User: The target is cofilin, an actin-binding protein, from a chytrid fungus (Chytridiomycetes). Where does my nanobody sit on it?

Target sequence: MSSGVGIHDDVIARFEEMKLRHQHAYIVCKVSADGSQIVVDQILSTAESLCLGTEATYAKFVQALPEKEGRYGIMDLKYDIGLEGLRNKLIFISWNPDSGSIRSRMIYASSKAALCQRLDGIHSEVQCTDASDVSFESVFENVAPKGAIPFSKPATPNEE

Starting nanobody: QVQLQESGGGLVAAGGSLRLSCAASGNTFSLYIMGWYRQAPGKERELVASINTGGYAYYADSVKGRFTISRDNAKNTVYLAMASLKPEDTAVYYCAARRVYIGGYPQYYSREVLYWGQGTQVTVSS

The two are predicted to dock like this:
């Protein structure tokens, strides 16, 4: 086994809901307070994400990341490509900030591989250590295909 | 569902500028991703620029920095401002549109028809 940190079944169940039924826009995971396992921290639904658009969804994800502790992000990234319509890509984001404690940085670094091995279907992995490399611009440019632009909610003049 | 009519093409000297317009008829223009394609003689039609419903724009590398796409939802019109034109920009330019659906997943995966205008000729003389 990797770090000795387990993976709570909820992480896998929520990932499969995202992958197979497209229910979640992102899942944020953390190491539990006792250090024993990776658990779900926060989730944003696909329905809410479609109301926000890609950039605003990503901003909410970043708001869930603590400044001095690690997190993992699993995200169903949405974008428009040319005029071919809406597309998506499953990505894994490892947040391991340079300002974190040695213990935090070590446990998140050593636990990443075991988690990624359980997440079949992740298209891209991104390692982030500061505000610059976790920025929407940096991550989107890194993982989105050429010609992709962030999904934007259309104007809805008849909805209030 | 949408009909598209381009205008603004013509003959211009190298280094010059043109502004293409595409008027859309039909309903709910604000729900469409809009774009410009071009086709030079003997070549395949290529995407030049696109703009989504929220105003994010894409540009092909060959026109980046010289062309600007914009939209005016009040006038149901999309524009392509072309500057620093080169002879290799000579082509028929086509306006294109695709409706974006909002709803439950996966119905926003596109099988929607891509609507085309009739095209407008741009000729850049050397």
């Amino acid at each position: 086994m990797s770090s000795g940190v387990g993976i709570h079944d909820d992480v896998i169940a929520r990932f499969e809901e995202m992958k197979l039924r497209h229910q979640h826009a992102y899942i944020v995971c953390k190491v539990s307070a006792d250090g024993s396992q990776i658990v779900v921290d926060q989730i944003l639904s696909t329905a809410e994400s479609l109301c926000l658009g890609t950039e605003a969804t990503y901003a909410k994800f970043v708001q869930a990341l603590p400044e001095k502790e690690g997190r993992y992000g699993i995200m169903d990234l949405k974008y428009d490509i040319g005029l071919e319509g809406l597309r998506n890509k499953l990505i894994f984001i490892s947040w391991n900030p340079d300002s974190g404690s040695i213990r935090s940085r070590m446990i998140y670094a050593s636990s990443k591989a075991a988690l990624c091995q359980r997440l079949d279907g992740i298209h891209s992995e991104v390692q982030c250590t500061d505000a610059s490399d976790v920025s929407f611009e940096s991550v989107f440019e890194n993982v989105a295909p050429k010609g992709a632009i962030p999904f934007s909610k259309p104007a809805t003049p008849n909805e209030e | 569902q949408v009909q598209l009519q381009e205008s603004g093409g013509g003959l211009v000297a190298a280094g010059g500028s043109l502004r293409l317009s595409c008027a859309a008829s039909g309903n709910t223009f604000s729900l469409y991703i809009m774009g410009w394609y071009r086709q030079a003689p003997g070549k395949e039609r290529e995407l030049v620029a696109s703009i989504n419903t929220g105003g994010y724009a894409y540009y092909a590398d060959s026109v980046k920095g010289r062309f600007t796409i914009s939209r005016d939802n009040a006038k149901n019109t999309v524009y392509l401002a072309m500057a620093s034109l080169k002879p290799e920009d000579t082509a028929v330019y086509y306006c294109a549109a695709r409706r974006v659906y909002i709803g439950g997943y996966p119905q926003y995966y596109s099988r929607e028809v891509l609507y085309w205008g009739q095209g407008t000729q741009v000729t850049v003389s050397s």

Reply: It covers cofilin's Lys78 to Asn88, two strands and the loop between them, and the nearby Lys146 to Pro154 loop, with His22, Leu50 and Glu55 also in reach. Numbering runs sequentially along each chain, without an antibody scheme. All structures and outcomes here are computed predictions, untested by experiment.

User: What happens with Tyr32→His in CDR1 and Thr53→Ala in CDR2?

Reply: Tyr32 has no stable contact, while Thr53 hydrogen-bonds to the backbone of cofilin's Ser152 and rests on Pro154. Predicted binding is greatly improved, making this mutant the current lead. In a shifted pose, His32 hydrogen-bonds to the target's Asp80 and lies against Phe151, while Ala53 keeps only the Pro154 contact. The smaller polar ring may fit better beside the acid, though neither mutation is isolated.

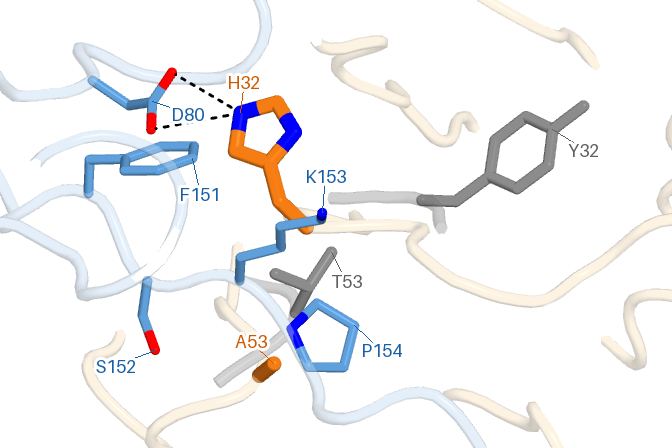
Tyr32→His and Thr53→Ala near cofilin's Asp80, Phe151 and Pro154, with old side chains gray, new ones orange and target residues blue. The close-ups each come from a single predicted structure, whose polar contacts are dashed; the text goes by what most predictions agree on, which may be fewer bonds.

User: And Ile33→Pro, Gly54→Lys and Tyr58→Phe on that lead?

Reply: Ile33 nestles against cofilin's Asp80, Leu83 and Ile149, Gly54's backbone hydrogen-bonds to Ser152, and Tyr58 covers Gly147. The mutant ranks far worse, with no reliable pose. Introducing proline or removing glycine could strain the nanobody's backbone.

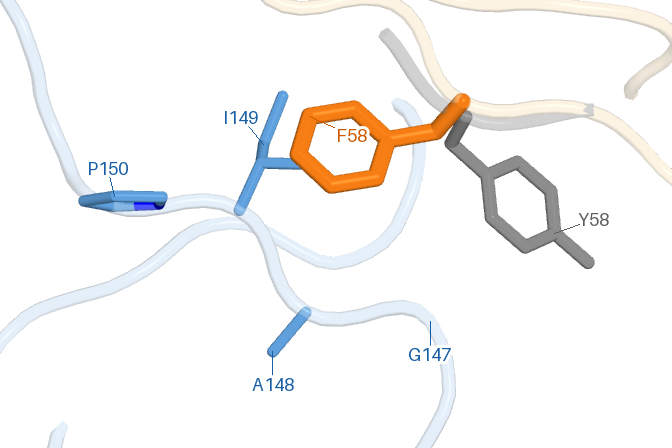
Tyr58→Phe, overlaid on the earlier pose, near cofilin's Gly147 and Ile149.

User: What about Tyr56→Gln in CDR2 with Arg98→Ser in CDR3?

Reply: Tyr56 hydrogen-bonds to the target's Glu55 and lies on Ile149 and Pro150. Arg98 hydrogen-bonds to the backbone of cofilin's Leu83 and leans on that residue and Gly85. Predicted affinity decreases sharply, and the placement becomes uncertain. Glutamine presumably lacks the ring's packing surface, and serine the arginine's reach.

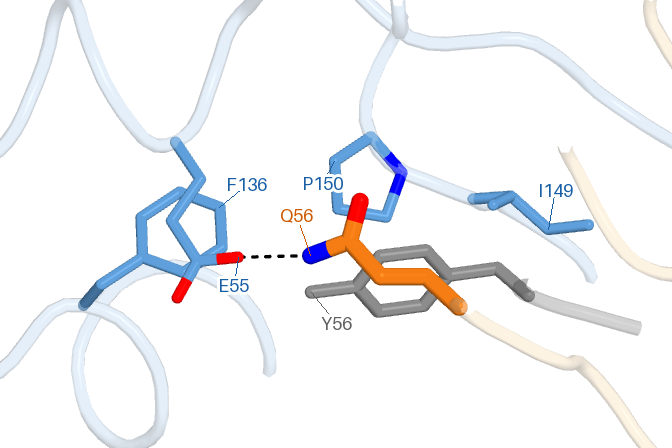
Tyr56→Gln near cofilin's Glu55, Ile149 and Pro150.

User: How do His32→Trp and Asn52→Ile fare?

Reply: His32 engages cofilin's Asp80 and Phe151, while Asn52 touches Ile149 and Ser152 and hydrogen-bonds to Pro150's backbone. This mutant is predicted to bind much more weakly. No dependable pose emerges, but tryptophan may be too bulky, and isoleucine's side chain cannot hydrogen-bond.

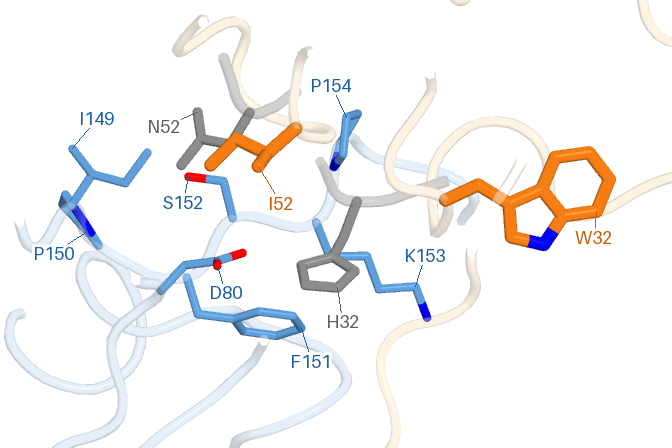
His32→Trp and Asn52→Ile near cofilin's Asp80, Pro150 and Phe151.

User: Suppose we combine Tyr56→Arg, Tyr58→Phe and Arg98→Lys?

Reply: The tyrosines span cofilin's Glu55, Gly147, Ile149 and Pro150, and Arg98 holds the loop at Leu83. Predicted binding is greatly reduced. Yet Arg56 forms salt bridges with the target's Glu55 and Glu137, Lys98 forms one with Asp80, and Phe58 adds Ile149. Position 56 loses its packing, as does the nanobody's Ile33 on cofilin's Asp80, so the charge pairs may be poor compensation.

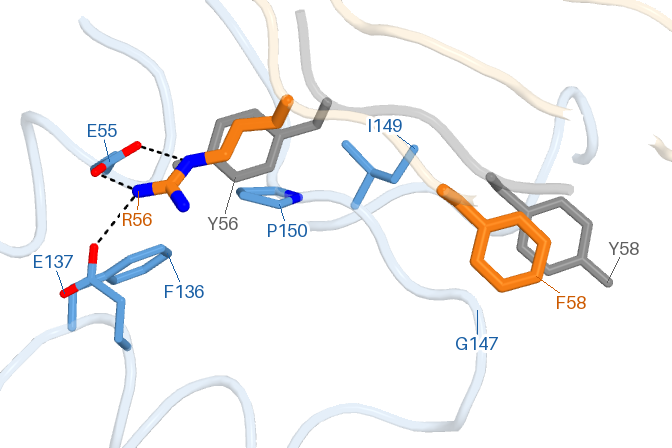
Tyr56→Arg and Tyr58→Phe near cofilin's Glu55, Glu137 and Ile149.

User: What about Ile33→Gly, Tyr58→Trp and Ile102→Val?

Reply: Ile33 meets cofilin's Asp80, Leu83 and Ile149, Tyr58 meets Gly147, and CDR3's Ile102 meets Leu50 and Lys153. The combination ranks far worse and finds no convincing pose. Shortening both isoleucines could leave gaps, and tryptophan could crowd its neighbors.

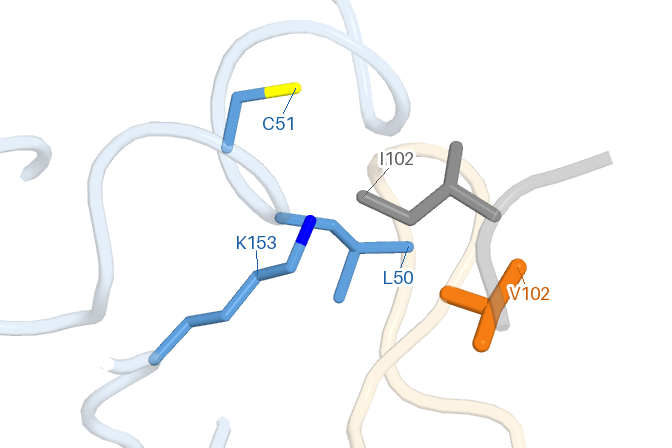
Ile102→Val, overlaid on the earlier pose, near cofilin's Leu50 and Lys153.

User: And His32→Tyr together with Asn52→Asp?

Reply: His32 hydrogen-bonds to the target's Asp80, and Asn52 to its Pro150 backbone. Predicted affinity decreases steeply, leaving no trustworthy pose. Restoring tyrosine probably forfeits the histidine's bond, while aspartate cannot donate to a backbone carbonyl and may repel cofilin's Asp80.

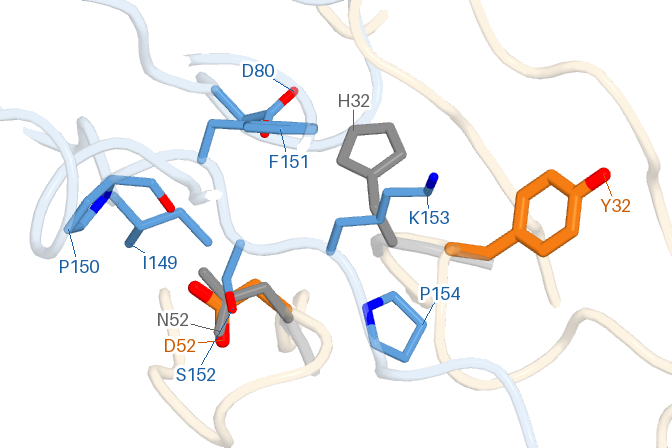
His32→Tyr and Asn52→Asp, overlaid on the earlier pose, near cofilin's Asp80 and Pro150.

User: How about Ser30→Asn, Leu31→Ile and Tyr108→Arg?

Reply: Ser30 grazes cofilin's Lys153 and Pro154, Leu31 grazes Pro154, and Tyr108 has no lasting partner. The mutant is predicted to bind worse. Asn30 gains a hydrogen bond to the target's Asn158, Ile31 stays marginal and Arg108 finds nothing steady. The nanobody's Glu112 and Asn52 lose packing on cofilin's Leu86 and Ser152, respectively, but the contacts offer no clear explanation.

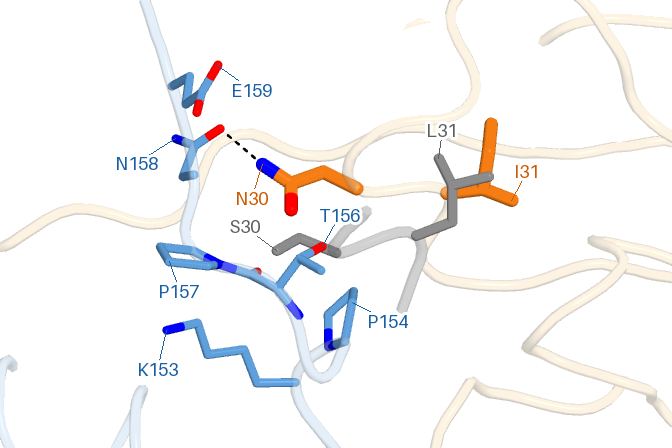
Ser30→Asn and Leu31→Ile near cofilin's Pro154 and Asn158.

User: What do Phe29→Ile, Tyr56→Thr and Tyr58→Ser do?

Reply: Phe29 rests on cofilin's Thr156, Tyr56 on Ile149 and Pro150 while bonding to Glu55, and Tyr58 on Gly147. Predicted binding is much reduced, and the pose is unresolved. Removing these rings plausibly strips away too much packing surface.

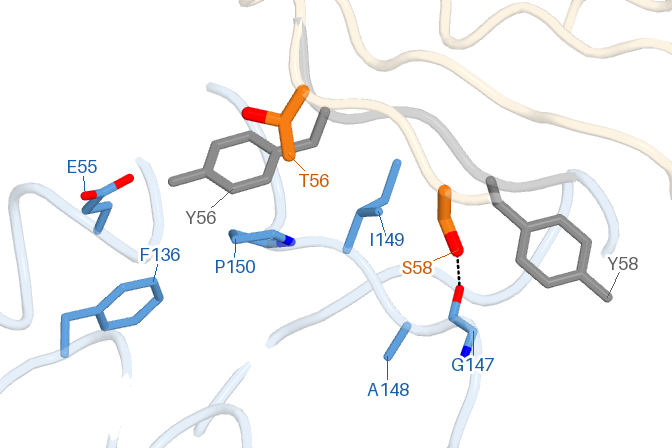
Tyr56→Thr and Tyr58→Ser near cofilin's Glu55, Gly147 and Pro150.

User: And Tyr108→Gly with Glu112→Lys, both in CDR3?

Reply: Tyr108 makes no persistent contact. Glu112 sits near the like-charged Asp80 of cofilin, touches Gly85 and Leu86, and hydrogen-bonds to Leu86's backbone. This pair ranks worse. The pose moves, and neither new residue holds the target. Losing the glutamate's contacts may outweigh any relief from repulsion, or glycine may loosen the loop.

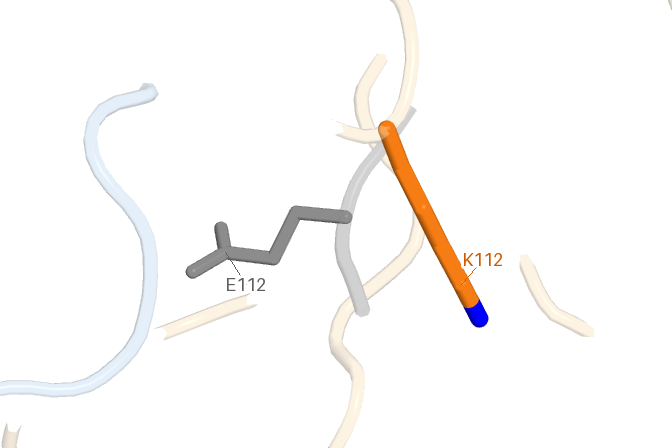
Glu112→Lys, with the old binder overlaid on the new pose and no target residue close enough to draw.

User: What about Ala96→Leu and Tyr108→Phe?

Reply: Ala96 only brushes cofilin's Leu83, and Tyr108 lacks a steady partner. The mutant is predicted to bind far more weakly. Phe108 reaches the target's Leu50, Lys78 and Leu86, while Leu96 stays marginal. However, the pose shifts, parting the nanobody's Ile33, Leu47 and Tyr56 from cofilin's Leu83, Gly82 and Ile149, respectively. That lost packing may matter more than the gain.

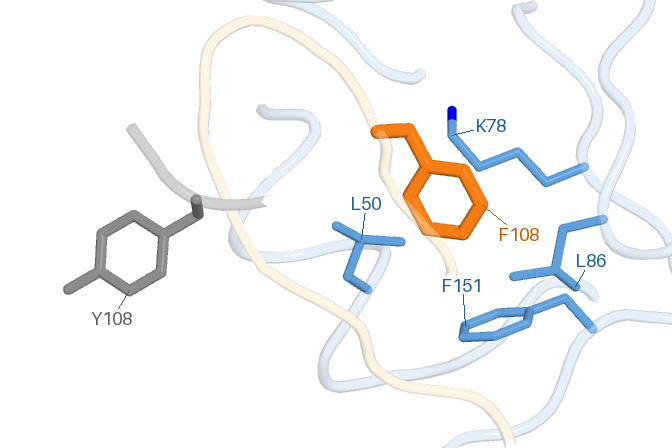
Tyr108→Phe, with the old binder overlaid on the new pose, near cofilin's Leu50, Lys78 and Leu86.

User: How do Gly54→His, Arg98→Leu and Tyr108→Met fare?

Reply: Gly54 bonds to cofilin's Ser152, Arg98 bonds to its Leu83 backbone, and Tyr108 holds nothing consistently. Predicted affinity decreases greatly, with no credible pose. Histidine may crowd the CDR2 turn, and leucine cannot reproduce arginine's hydrogen bonding.

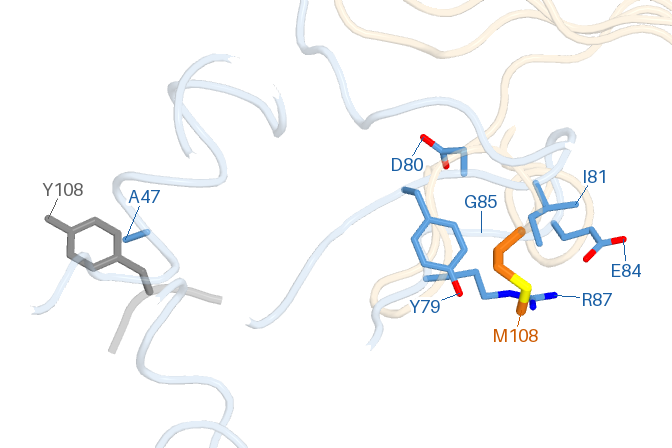
Tyr108→Met, overlaid on the earlier pose, near cofilin's Asp80, Glu84 and Arg87.

User: And Ile33→Leu, Ser50→Gly and Tyr105→Trp?

Reply: Ile33 contacts cofilin's Asp80, Leu83 and Ile149, Ser50 skims Gly82, Leu83 and Ile149, and Tyr105 has no stable contact. This mutant is predicted to bind much more tightly and becomes the current lead. In a shifted pose, Trp105 spreads over the target's His22, Lys78, Leu86 and Asn88, Leu33 trades Ile149 for Gly85, and Gly50 just grazes Leu83. The nanobody's Asn52 also hydrogen-bonds to cofilin's Asp80. The broad indole plausibly helps, though its share cannot be separated.

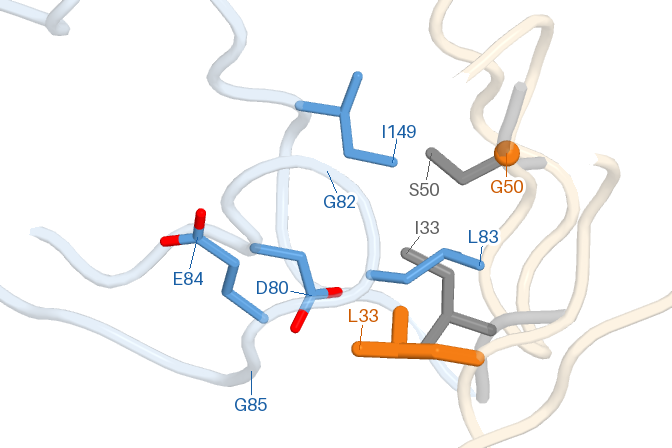
Ile33→Leu and Ser50→Gly near cofilin's Asp80, Leu83 and Gly85.

User: From there, what about Gly50→Ser, Ile102→Leu and Tyr109→Gln?

Reply: Gly50 grazes cofilin's Leu83, Ile102 lies against Leu50, Phe151 and Lys153, and Tyr109 rests on Leu86. Predicted binding is improved, so this mutant takes over as the current lead. Ser50 hydrogen-bonds to the backbone of the target's Gly82 and fits against Gly82 and Leu83. Leu102 keeps the same partners, and Gln109 makes only glancing contact. The serine's bond may contribute, and glycine was apparently not essential to the previous gain.

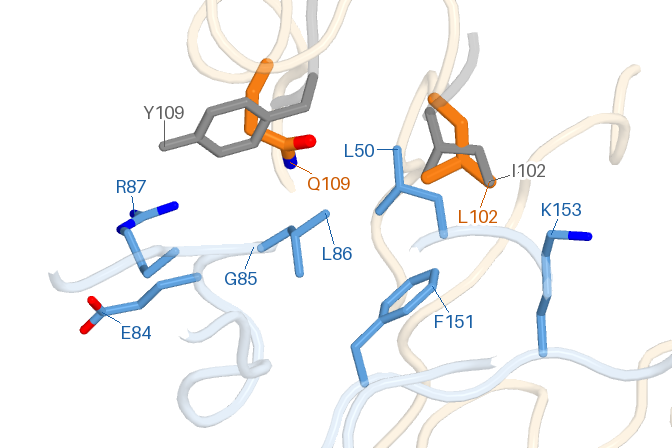
Ile102→Leu and Tyr109→Gln near cofilin's Leu50, Leu86 and Phe151.

User: What happens with Asn52→Asp and Tyr56→Ile?

Reply: Asn52 hydrogen-bonds to cofilin's Asp80 and Pro150 backbone and touches Ile149. Tyr56 bonds to the target's Glu55 and covers Ile149, Pro150 and Ser152. The mutant ranks far worse, without a reliable pose. Aspartate would likely face another acid, and isoleucine offers neither ring nor hydroxyl.

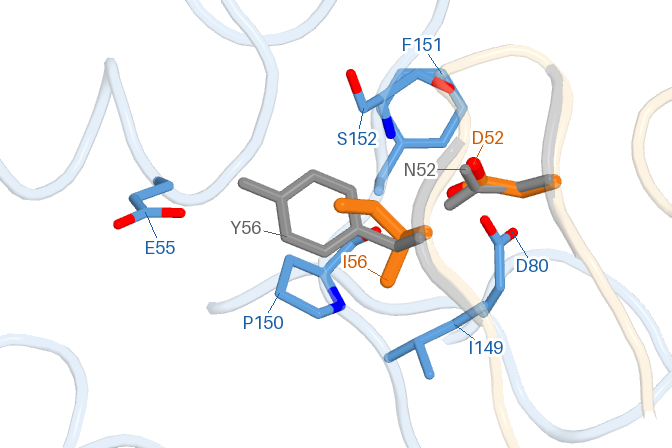
Asn52→Asp and Tyr56→Ile, overlaid on the earlier pose, near cofilin's Glu55, Asp80 and Pro150.

User: Which design comes out best, and what does this target want?

Reply: The current lead ranks far better than the start and has a confidently modelled interface. It carries Tyr32→His, Ile33→Leu, Thr53→Ala, Ile102→Leu, Tyr105→Trp and Tyr109→Gln.

Final nanobody: QVQLQESGGGLVAAGGSLRLSCAASGNTFSLHLMGWYRQAPGKERELVASINAGGYAYYADSVKGRFTISRDNAKNTVYLAMASLKPEDTAVYYCAARRVYLGGWPQYQSREVLYWGQGTQVTVSS

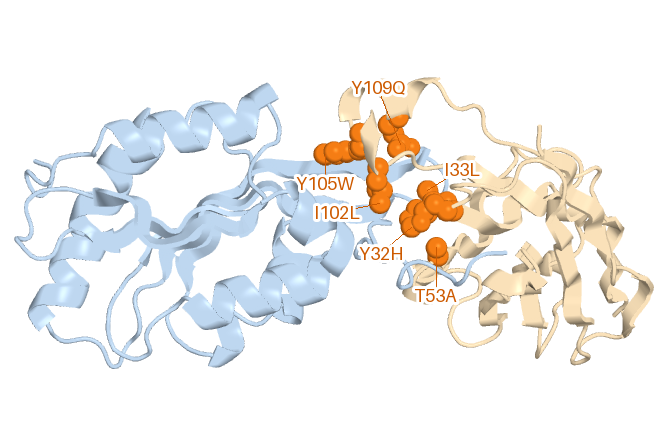
The final complex, with cofilin pale blue, the nanobody pale orange and side chains that differ from the start as orange spheres.

Mutations always came in groups, so individual roles are inferred. The predictions favor compact hydrogen-bond donors, the nanobody's His32 and Asn52, beside cofilin's Asp80. Around the target's Leu83, they favor nonpolar packing from Leu33, Tyr37 and Leu47, with Ser50 and Arg98 bonding to that loop's backbone.

On cofilin's Lys146 to Pro154 loop, they favor small residues at nanobody positions 53 and 54 and tyrosines at 56 and 58, with Tyr56 also reaching the target's Glu55. In CDR3, they favor aliphatic Leu102 against cofilin's Leu50 and Phe151, and broad, aromatic Trp105 over its Lys78, Leu86 and Asn88.

They disfavor mutants that put an acid at nanobody position 52, add bulk at 32 or 54, put glycine or proline at 33, replace Tyr56 or Arg98, or gain salt bridges at the expense of established packing.